# Designing a minibinder for a tetratricopeptide repeat protein

The target is a tetratricopeptide repeat protein from Rhodobacterales.

Target sequence: MVSLIVAAFIYIPKYLDEEQRARDNSKGCKQYREFLQTAENWNKLGDTDQAKGVYNIAIDLFRKGKCTRIH

Starting binder: NSEDELEEELNELLEEFMKKNKLMMELVAKLKSKKKKNSKETEKLKEKLEKLFEEIEEIFREIMKLMQKLAEEEEED

Predicted starting complex, target first:
Amino acid sequence: MVSLIVAAFIYIPKYLDEEQRARDNSKGCKQYREFLQTAENWNKLGDTDQAKGVYNIAIDLFRKGKCTRIH
Amino acid sequence: NSEDELEEELNELLEEFMKKNKLMMELVAKLKSKKKKNSKETEKLKEKLEKLFEEIEEIFREIMKLMQKLAEEEEED
Repeated sequence: MVSLIVAAFIYIPKYLDEEQRARDNSKGCKQYREFLQTAENWNKLGDTDQAKGVYNIAIDLFRKGKCTRIH
Repeated sequence: NSEDELEEELNELLEEFMKKNKLMMELVAKLKSKKKKNSKETEKLKEKLEKLFEEIEEIFREIMKLMQKLAEEEEED
């Protein structure tokens, strides 16, 4: 029977995908996405200096959270 | 340790910043929905928004100070 090898091909990719999703759903990565949206809102209000400042916070949160998905 | 205390203070400021930014966006949307009114209600909204902008800027400055302190401490290994 090939059960262990076949299970590894099915289970390992699923495990890696769940770890990546767990990391991106962490508190820090959720804050990153909220700050990114907040920076966009400041751009829509016409305050690009504030938007850049908030965007820099978002970048720092992305790095510290080790996020994988860029928006 | 002192780095953990700075990170806790930073996290509290980040949450407060987001809370006030969400309120700001709600008030901006409310102000936009009042198309042609120079009413007392509209003037009160503008005044509340001005105060909220000042609070947001103050919190932003505190956040930037803490992030700078944390970055400087991380350079020492």

All structures here are modelled, and every effect on binding is an estimate untested by experiment.

## Candidate 1

Q: How does a binder carrying N11T, F17L, M24W and F53Y compare with the starting design?

A: It is predicted to bind far more weakly. Originally, binder F17 rests against target F35 and V54, while binder M24 and F53 meet target W42. The candidate has no reliable placement on the target, so contacts cannot show which mutation is responsible.

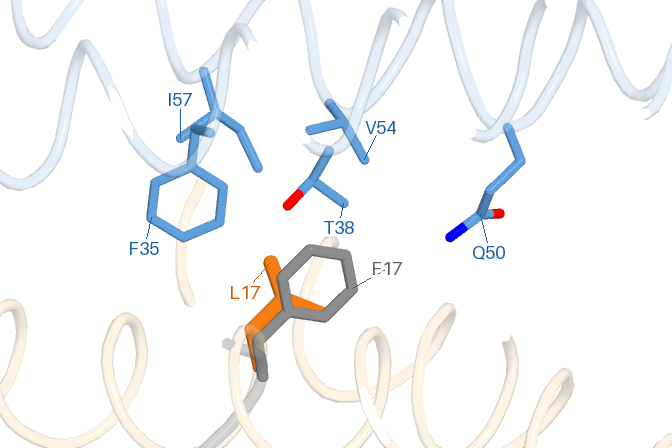
F17L near target F35 and V54, with the old side chain gray, the new one orange and target residues blue. Only one of the repeated predictions is pictured each time, with dashes for its possible hydrogen bonds; the description keeps to bonds found in a majority of the models.

## Candidate 2

Q: Does the binder gain or lose affinity with M18L and K32R?

A: It gains predicted affinity, and both mutations carry forward. Binder L18 keeps methionine's contacts with target E34 and F35 but gives up target T38. Binder R32 grazes target L45, where lysine had no steady partner. These small shifts do not clearly explain the gain.

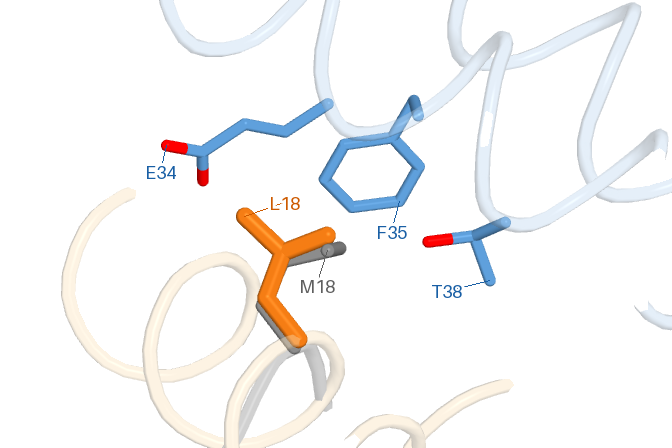
M18L beside target E34, F35 and T38.

## Candidate 3

Q: Do N11Q and F17R weaken or strengthen the binder's grip?

A: They greatly weaken the predicted grip, leaving no dependable binding arrangement. In the best design so far, N11 hydrogen-bonds to target Q31 and F17 covers target F35 and V54. A charged arginine probably suits that oily patch poorly, though its effect is not isolated.

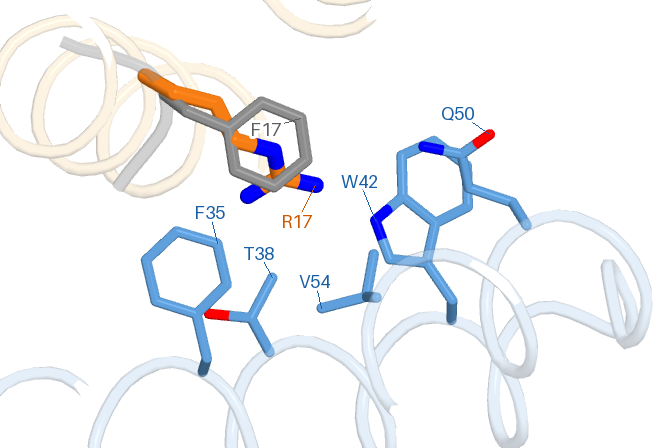
F17R overlaid on the earlier pose, near target F35, W42 and V54.

## Candidate 4

Q: How does binding change with L14F, E15K, L18S and F60I?

A: It is predicted to be far weaker, and the binder's placement becomes uncertain. Binder L14 and L18 normally meet target F35, and binder F60 lies over target G53 and I57. Reshaping these nonpolar contacts together may spoil the fit.

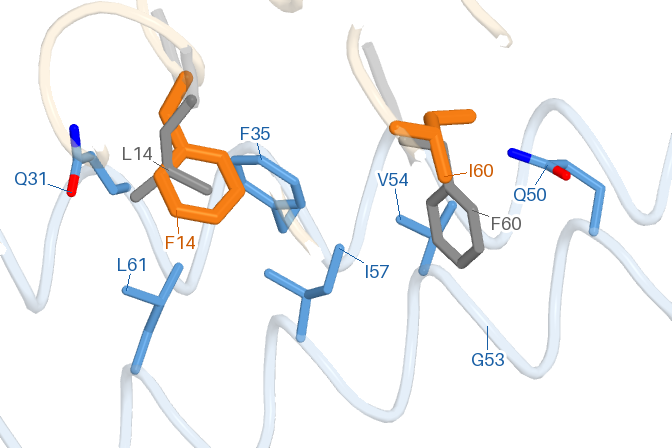
F60I and L14F overlaid on the earlier pose, near target F35, G53 and I57.

## Candidate 5

Q: Is affinity gained or lost with L14F, N21L, V28E and R32K?

A: Much of the predicted affinity is lost, and no convincing complex emerges. Leucine cannot make binder N21's side-chain hydrogen bond to target W42, and a bulkier binder F14 might crowd target F35. Either could contribute.

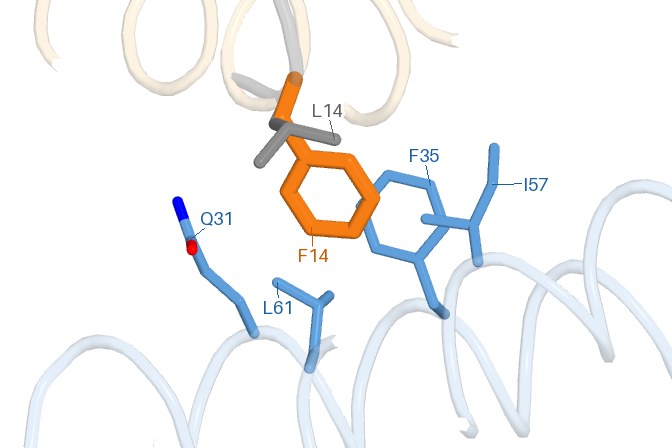
L14F overlaid on the earlier pose, near target Q31, F35 and L61.

## Candidate 6

Q: Do N11D and M67W loosen or tighten the grip?

A: They loosen the modelled grip. Binder D11 keeps the hydrogen bond to target Q31 and adds a salt bridge to target K27. Binder W67 stays against target D60 but trades target I57 for L61. The large ring may cost more than the new charge pair returns.

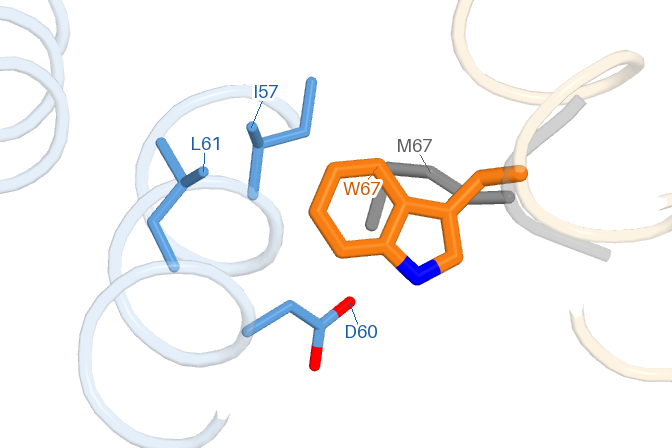
M67W beside target I57, D60 and L61.

## Candidate 7

Q: How does the L14M and E15A candidate bind compared with the best design so far?

A: It is expected to bind much more weakly. Binder M14 retains target F35 and reaches target L61, but the hydrogen bonds from binder E15 and N11 to target Q31 disappear. Losing that polar attachment may outweigh the added packing.

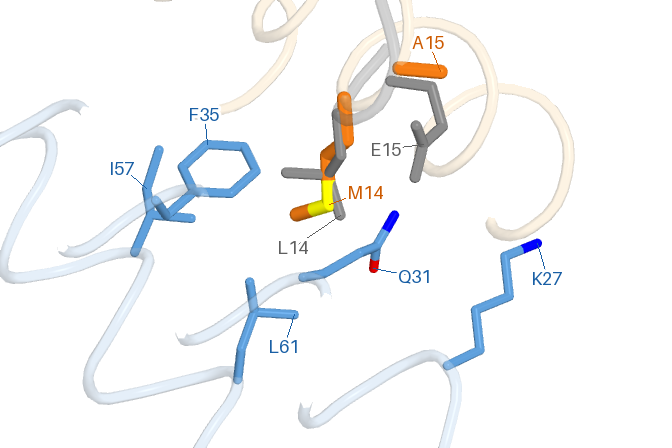
L14M and E15A near target Q31, F35 and L61.

## Candidate 8

Q: Does affinity rise or fall with M24R and M64K?

A: Predicted affinity rises sharply, and both mutations are kept. Binder M24 lay against target W42 and L45; arginine keeps the tryptophan contact and forms a salt bridge with target D47. Binder M64 touched target I57; lysine instead hydrogen-bonds to target N56 and pairs with target D60. Matching acids at the edge of the nonpolar surface probably helps, though neither mutation is tested alone.

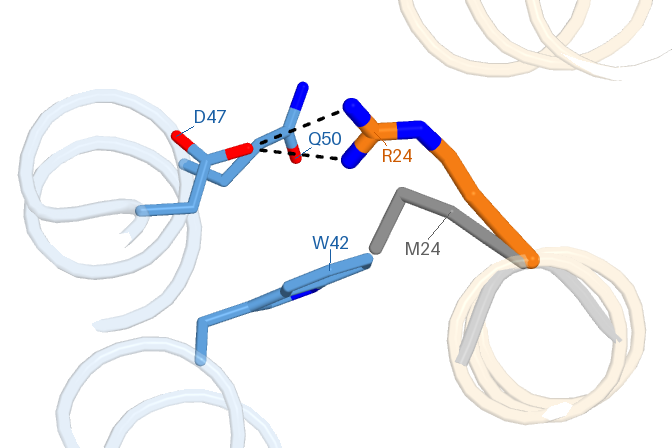
M24R near target W42 and D47, with the old binder overlaid on the new pose.

## Candidate 9

Q: Is the grip weaker or stronger with R32F and E57H?

A: The computed grip is far weaker. Binder R32 now hydrogen-bonds to the backbone of target L45, whereas phenylalanine finds no lasting partner. Binder H57 touches target W42 and Q50 but lacks glutamate's hydrogen bond to the latter. The new packing seems a poor substitute for those bonds.

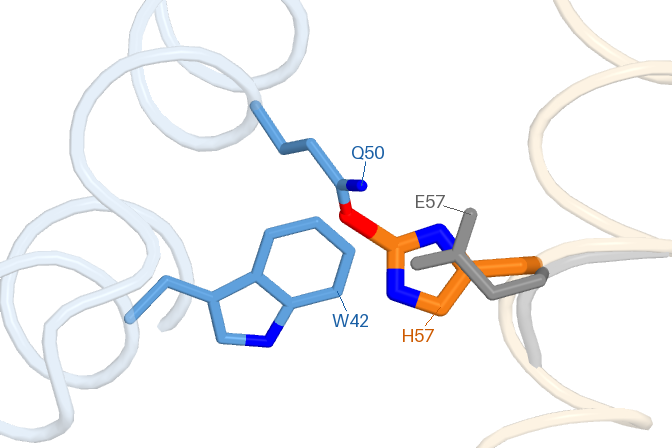
E57H near target W42 and Q50, with the old binder overlaid on the new pose.

## Candidate 10

Q: How do N21S and M67L affect binding?

A: The candidate is predicted to bind more weakly. Binder N21 touches target T38 and hydrogen-bonds to target W42, while the shorter serine only brushes them. Binder L67 meets target I57 in place of target D60 and L61. Reduced reach at either position could matter.

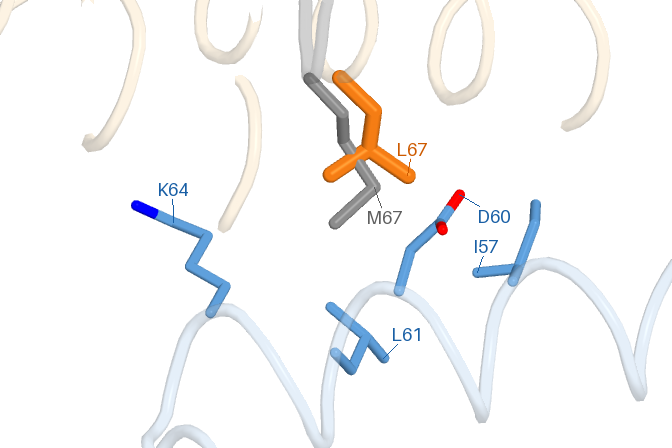
M67L beside target I57, D60 and L61.

## Candidate 11

Q: Does the binder gain or lose affinity with L18Q, N21L, R24N and F60Q?

A: It loses heavily in the prediction, with no trustworthy placement. Polar glutamines replace the binder's nonpolar contacts with target F35 and I57. The other mutations remove the groups that bond to target W42 and D47, so several causes are plausible.

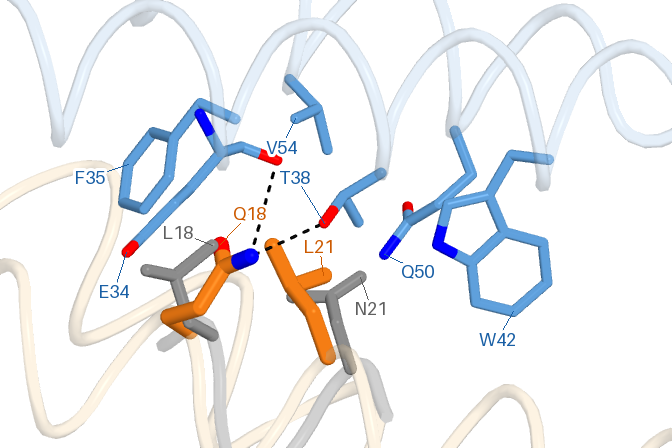
N21L and L18Q near target E34, F35, T38 and W42.

## Candidate 12

Q: Do L18R and R24L weaken or strengthen the hold on the target?

A: They weaken the predicted hold greatly, and the binding geometry is unresolved. Binder R18 would bring a charge beside target F35, while binder L24 cannot pair with target D47. Where the arginine sits appears to matter, since net charge is unchanged.

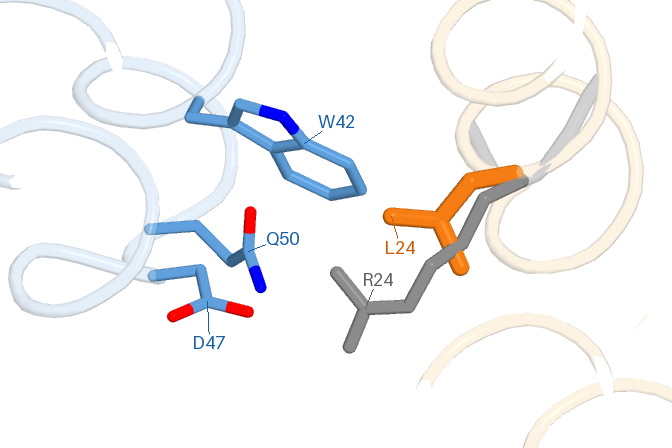
R24L overlaid on the earlier pose, near target W42 and D47.

## Candidate 13

Q: How does the N21S and F60Y candidate compare with the best design so far?

A: It is expected to bind more weakly. This time binder S21 preserves the hydrogen bond to target W42, though it loses target T38. Binder Y60 covers target G53 and I57 as phenylalanine did. The lost contact or tyrosine's added hydroxyl may be the cost.

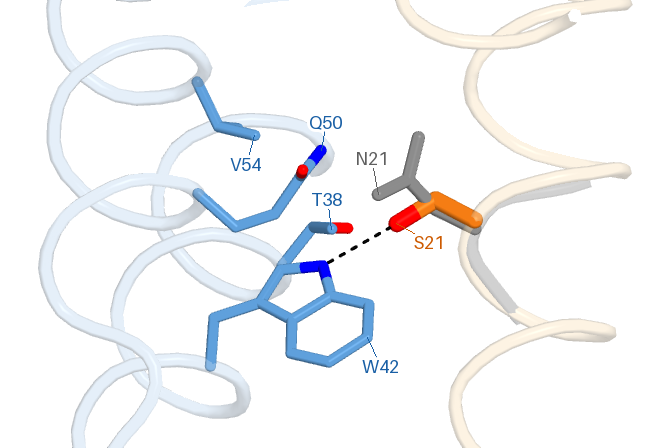
N21S beside target T38 and W42.

## Candidate 14

Q: Is affinity gained or lost with F60M and K64R?

A: Neither; predicted affinity is about the same, and the mutations are not kept. Binder M60 still covers target G53 and I57. Binder R64 only skims those residues, giving up lysine's bonds to target N56 and D60. Those bonds may therefore be dispensable, unless methionine compensates.

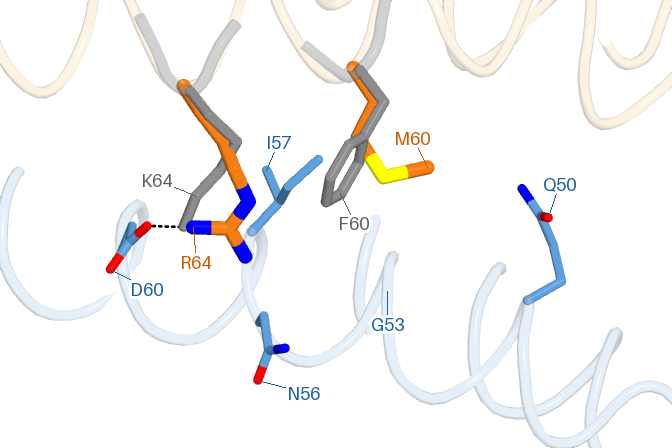
F60M and K64R near target G53, N56, I57 and D60.

## Candidate 15

Q: Do N11D, K34L, I59L and D77S loosen or tighten the grip?

A: They tighten the modelled grip, and all four carry forward. Binder D11 keeps the hydrogen bond to target Q31 and settles against target K27 in a salt bridge. The other positions have no steady target contact before or after. The charge pair is a plausible cause, but N11D also appears in candidate 6, which fares worse, so the accompanying mutations matter.

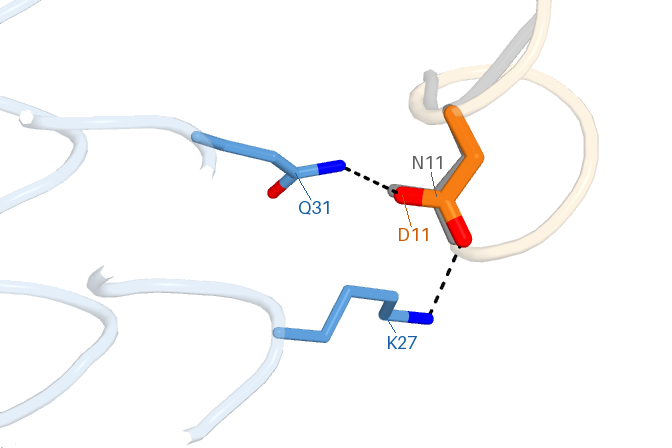
N11D beside target K27 and Q31.

## Candidate 16

Q: How does binding change with R24H, E57A, F60Y and K64Y?

A: It is predicted to be far weaker. Binder H24 keeps target W42 but loses the salt bridge to target D47, and binder Y64 merely grazes target D60. Binder A57 drops a faint contact with target Q50, while binder Y60 keeps phenylalanine's partners. Removing the positive charges together probably contributes.

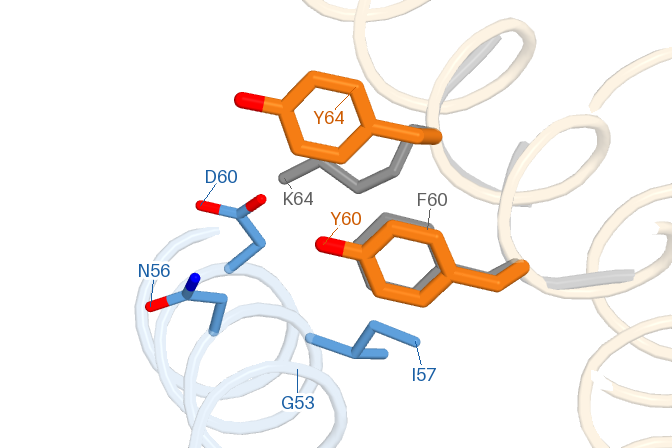
F60Y and K64Y near target G53, N56, I57 and D60.

## Candidate 17

Q: Does affinity rise or fall with L14N, L18V, N21T and M25Y?

A: Computed affinity falls steeply. Binder N14 gains a hydrogen bond to target Q31 but leaves target L61, while binder V18 keeps leucine's partners. Binder T21 touches target W42 without a hydrogen bond, and binder Y25 loses target T38 and W42. A poorer fit around that tryptophan may be part of the cause.

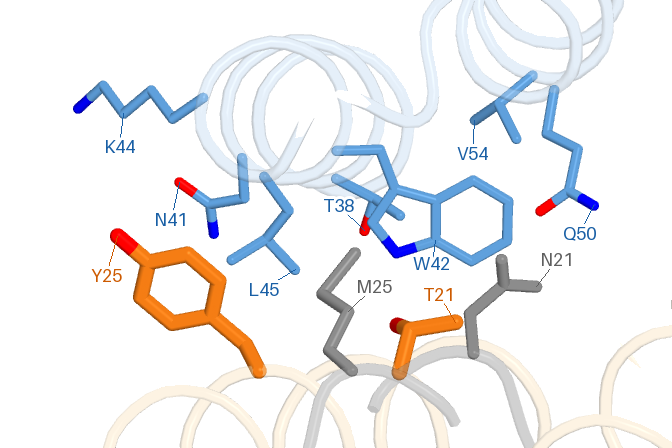
M25Y and N21T near target T38, N41, W42 and L45.

## Candidate 18

Q: Is the grip weaker or stronger with D11Q, L18M, M25L and R32L?

A: The predicted grip is weaker. Binder Q11 loses the salt bridge to target K27, binder L25 loses target T38 and L45, and binder L32 drops the hydrogen bond to the target backbone. Binder M18 regains target T38, apparently without making up the difference.

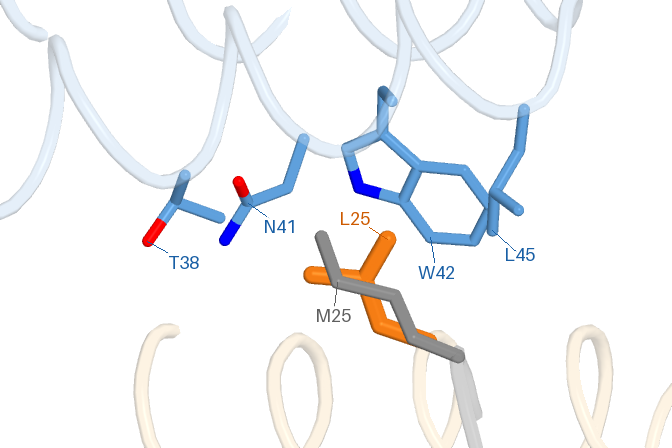
M25L beside target T38, N41, W42 and L45.

## What the predictions favor

The best design overall is candidate 15, predicted to bind far more tightly than the start. It carries N11D, M18L, M24R, K32R, K34L, I59L, M64K and D77S.

Final binder: NSEDELEEELDELLEEFLKKNKLRMELVAKLRSLKKKNSKETEKLKEKLEKLFEEIEELFREIKKLMQKLAEEEEES

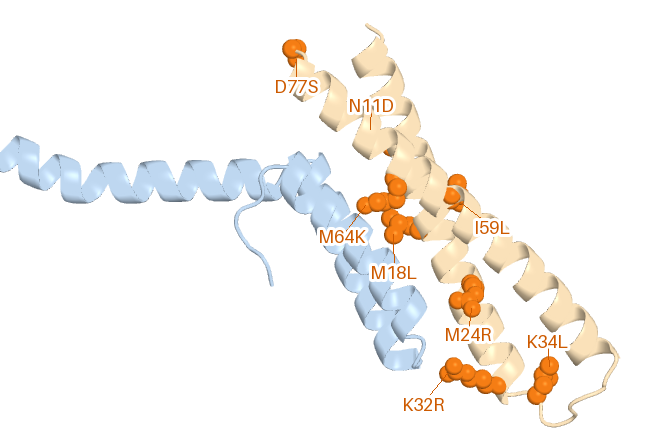
The final complex, with the target pale blue, the binder pale orange and side chains that differ from the start as orange spheres.

The predictions favor a nonpolar core. On the binder's first helix, L14, F17 and L18 gather around target F35, and flexible M25 spans target T38, N41, W42 and L45. On its second helix, F60 and I63 cover target I57, with methionine apparently tolerated at position 60. Within this core, binder N21 supplies a polar side chain that both touches target T38 and hydrogen-bonds to target W42.

Around the edge, they favor complementary charges: binder D11 facing target K27, binder R24 facing target D47 and, less certainly, binder K64 facing target D60. Binder R32 adds a long hydrogen-bond donor that reaches the backbone of target L45.

They disfavor candidates that put polar or charged residues at binder positions 14, 17 or 18, replace binder N21 or R24, or introduce aromatic rings at binder positions 14, 25, 32, 64 or 67. Because every candidate combines mutations, these preferences for individual positions remain inferences.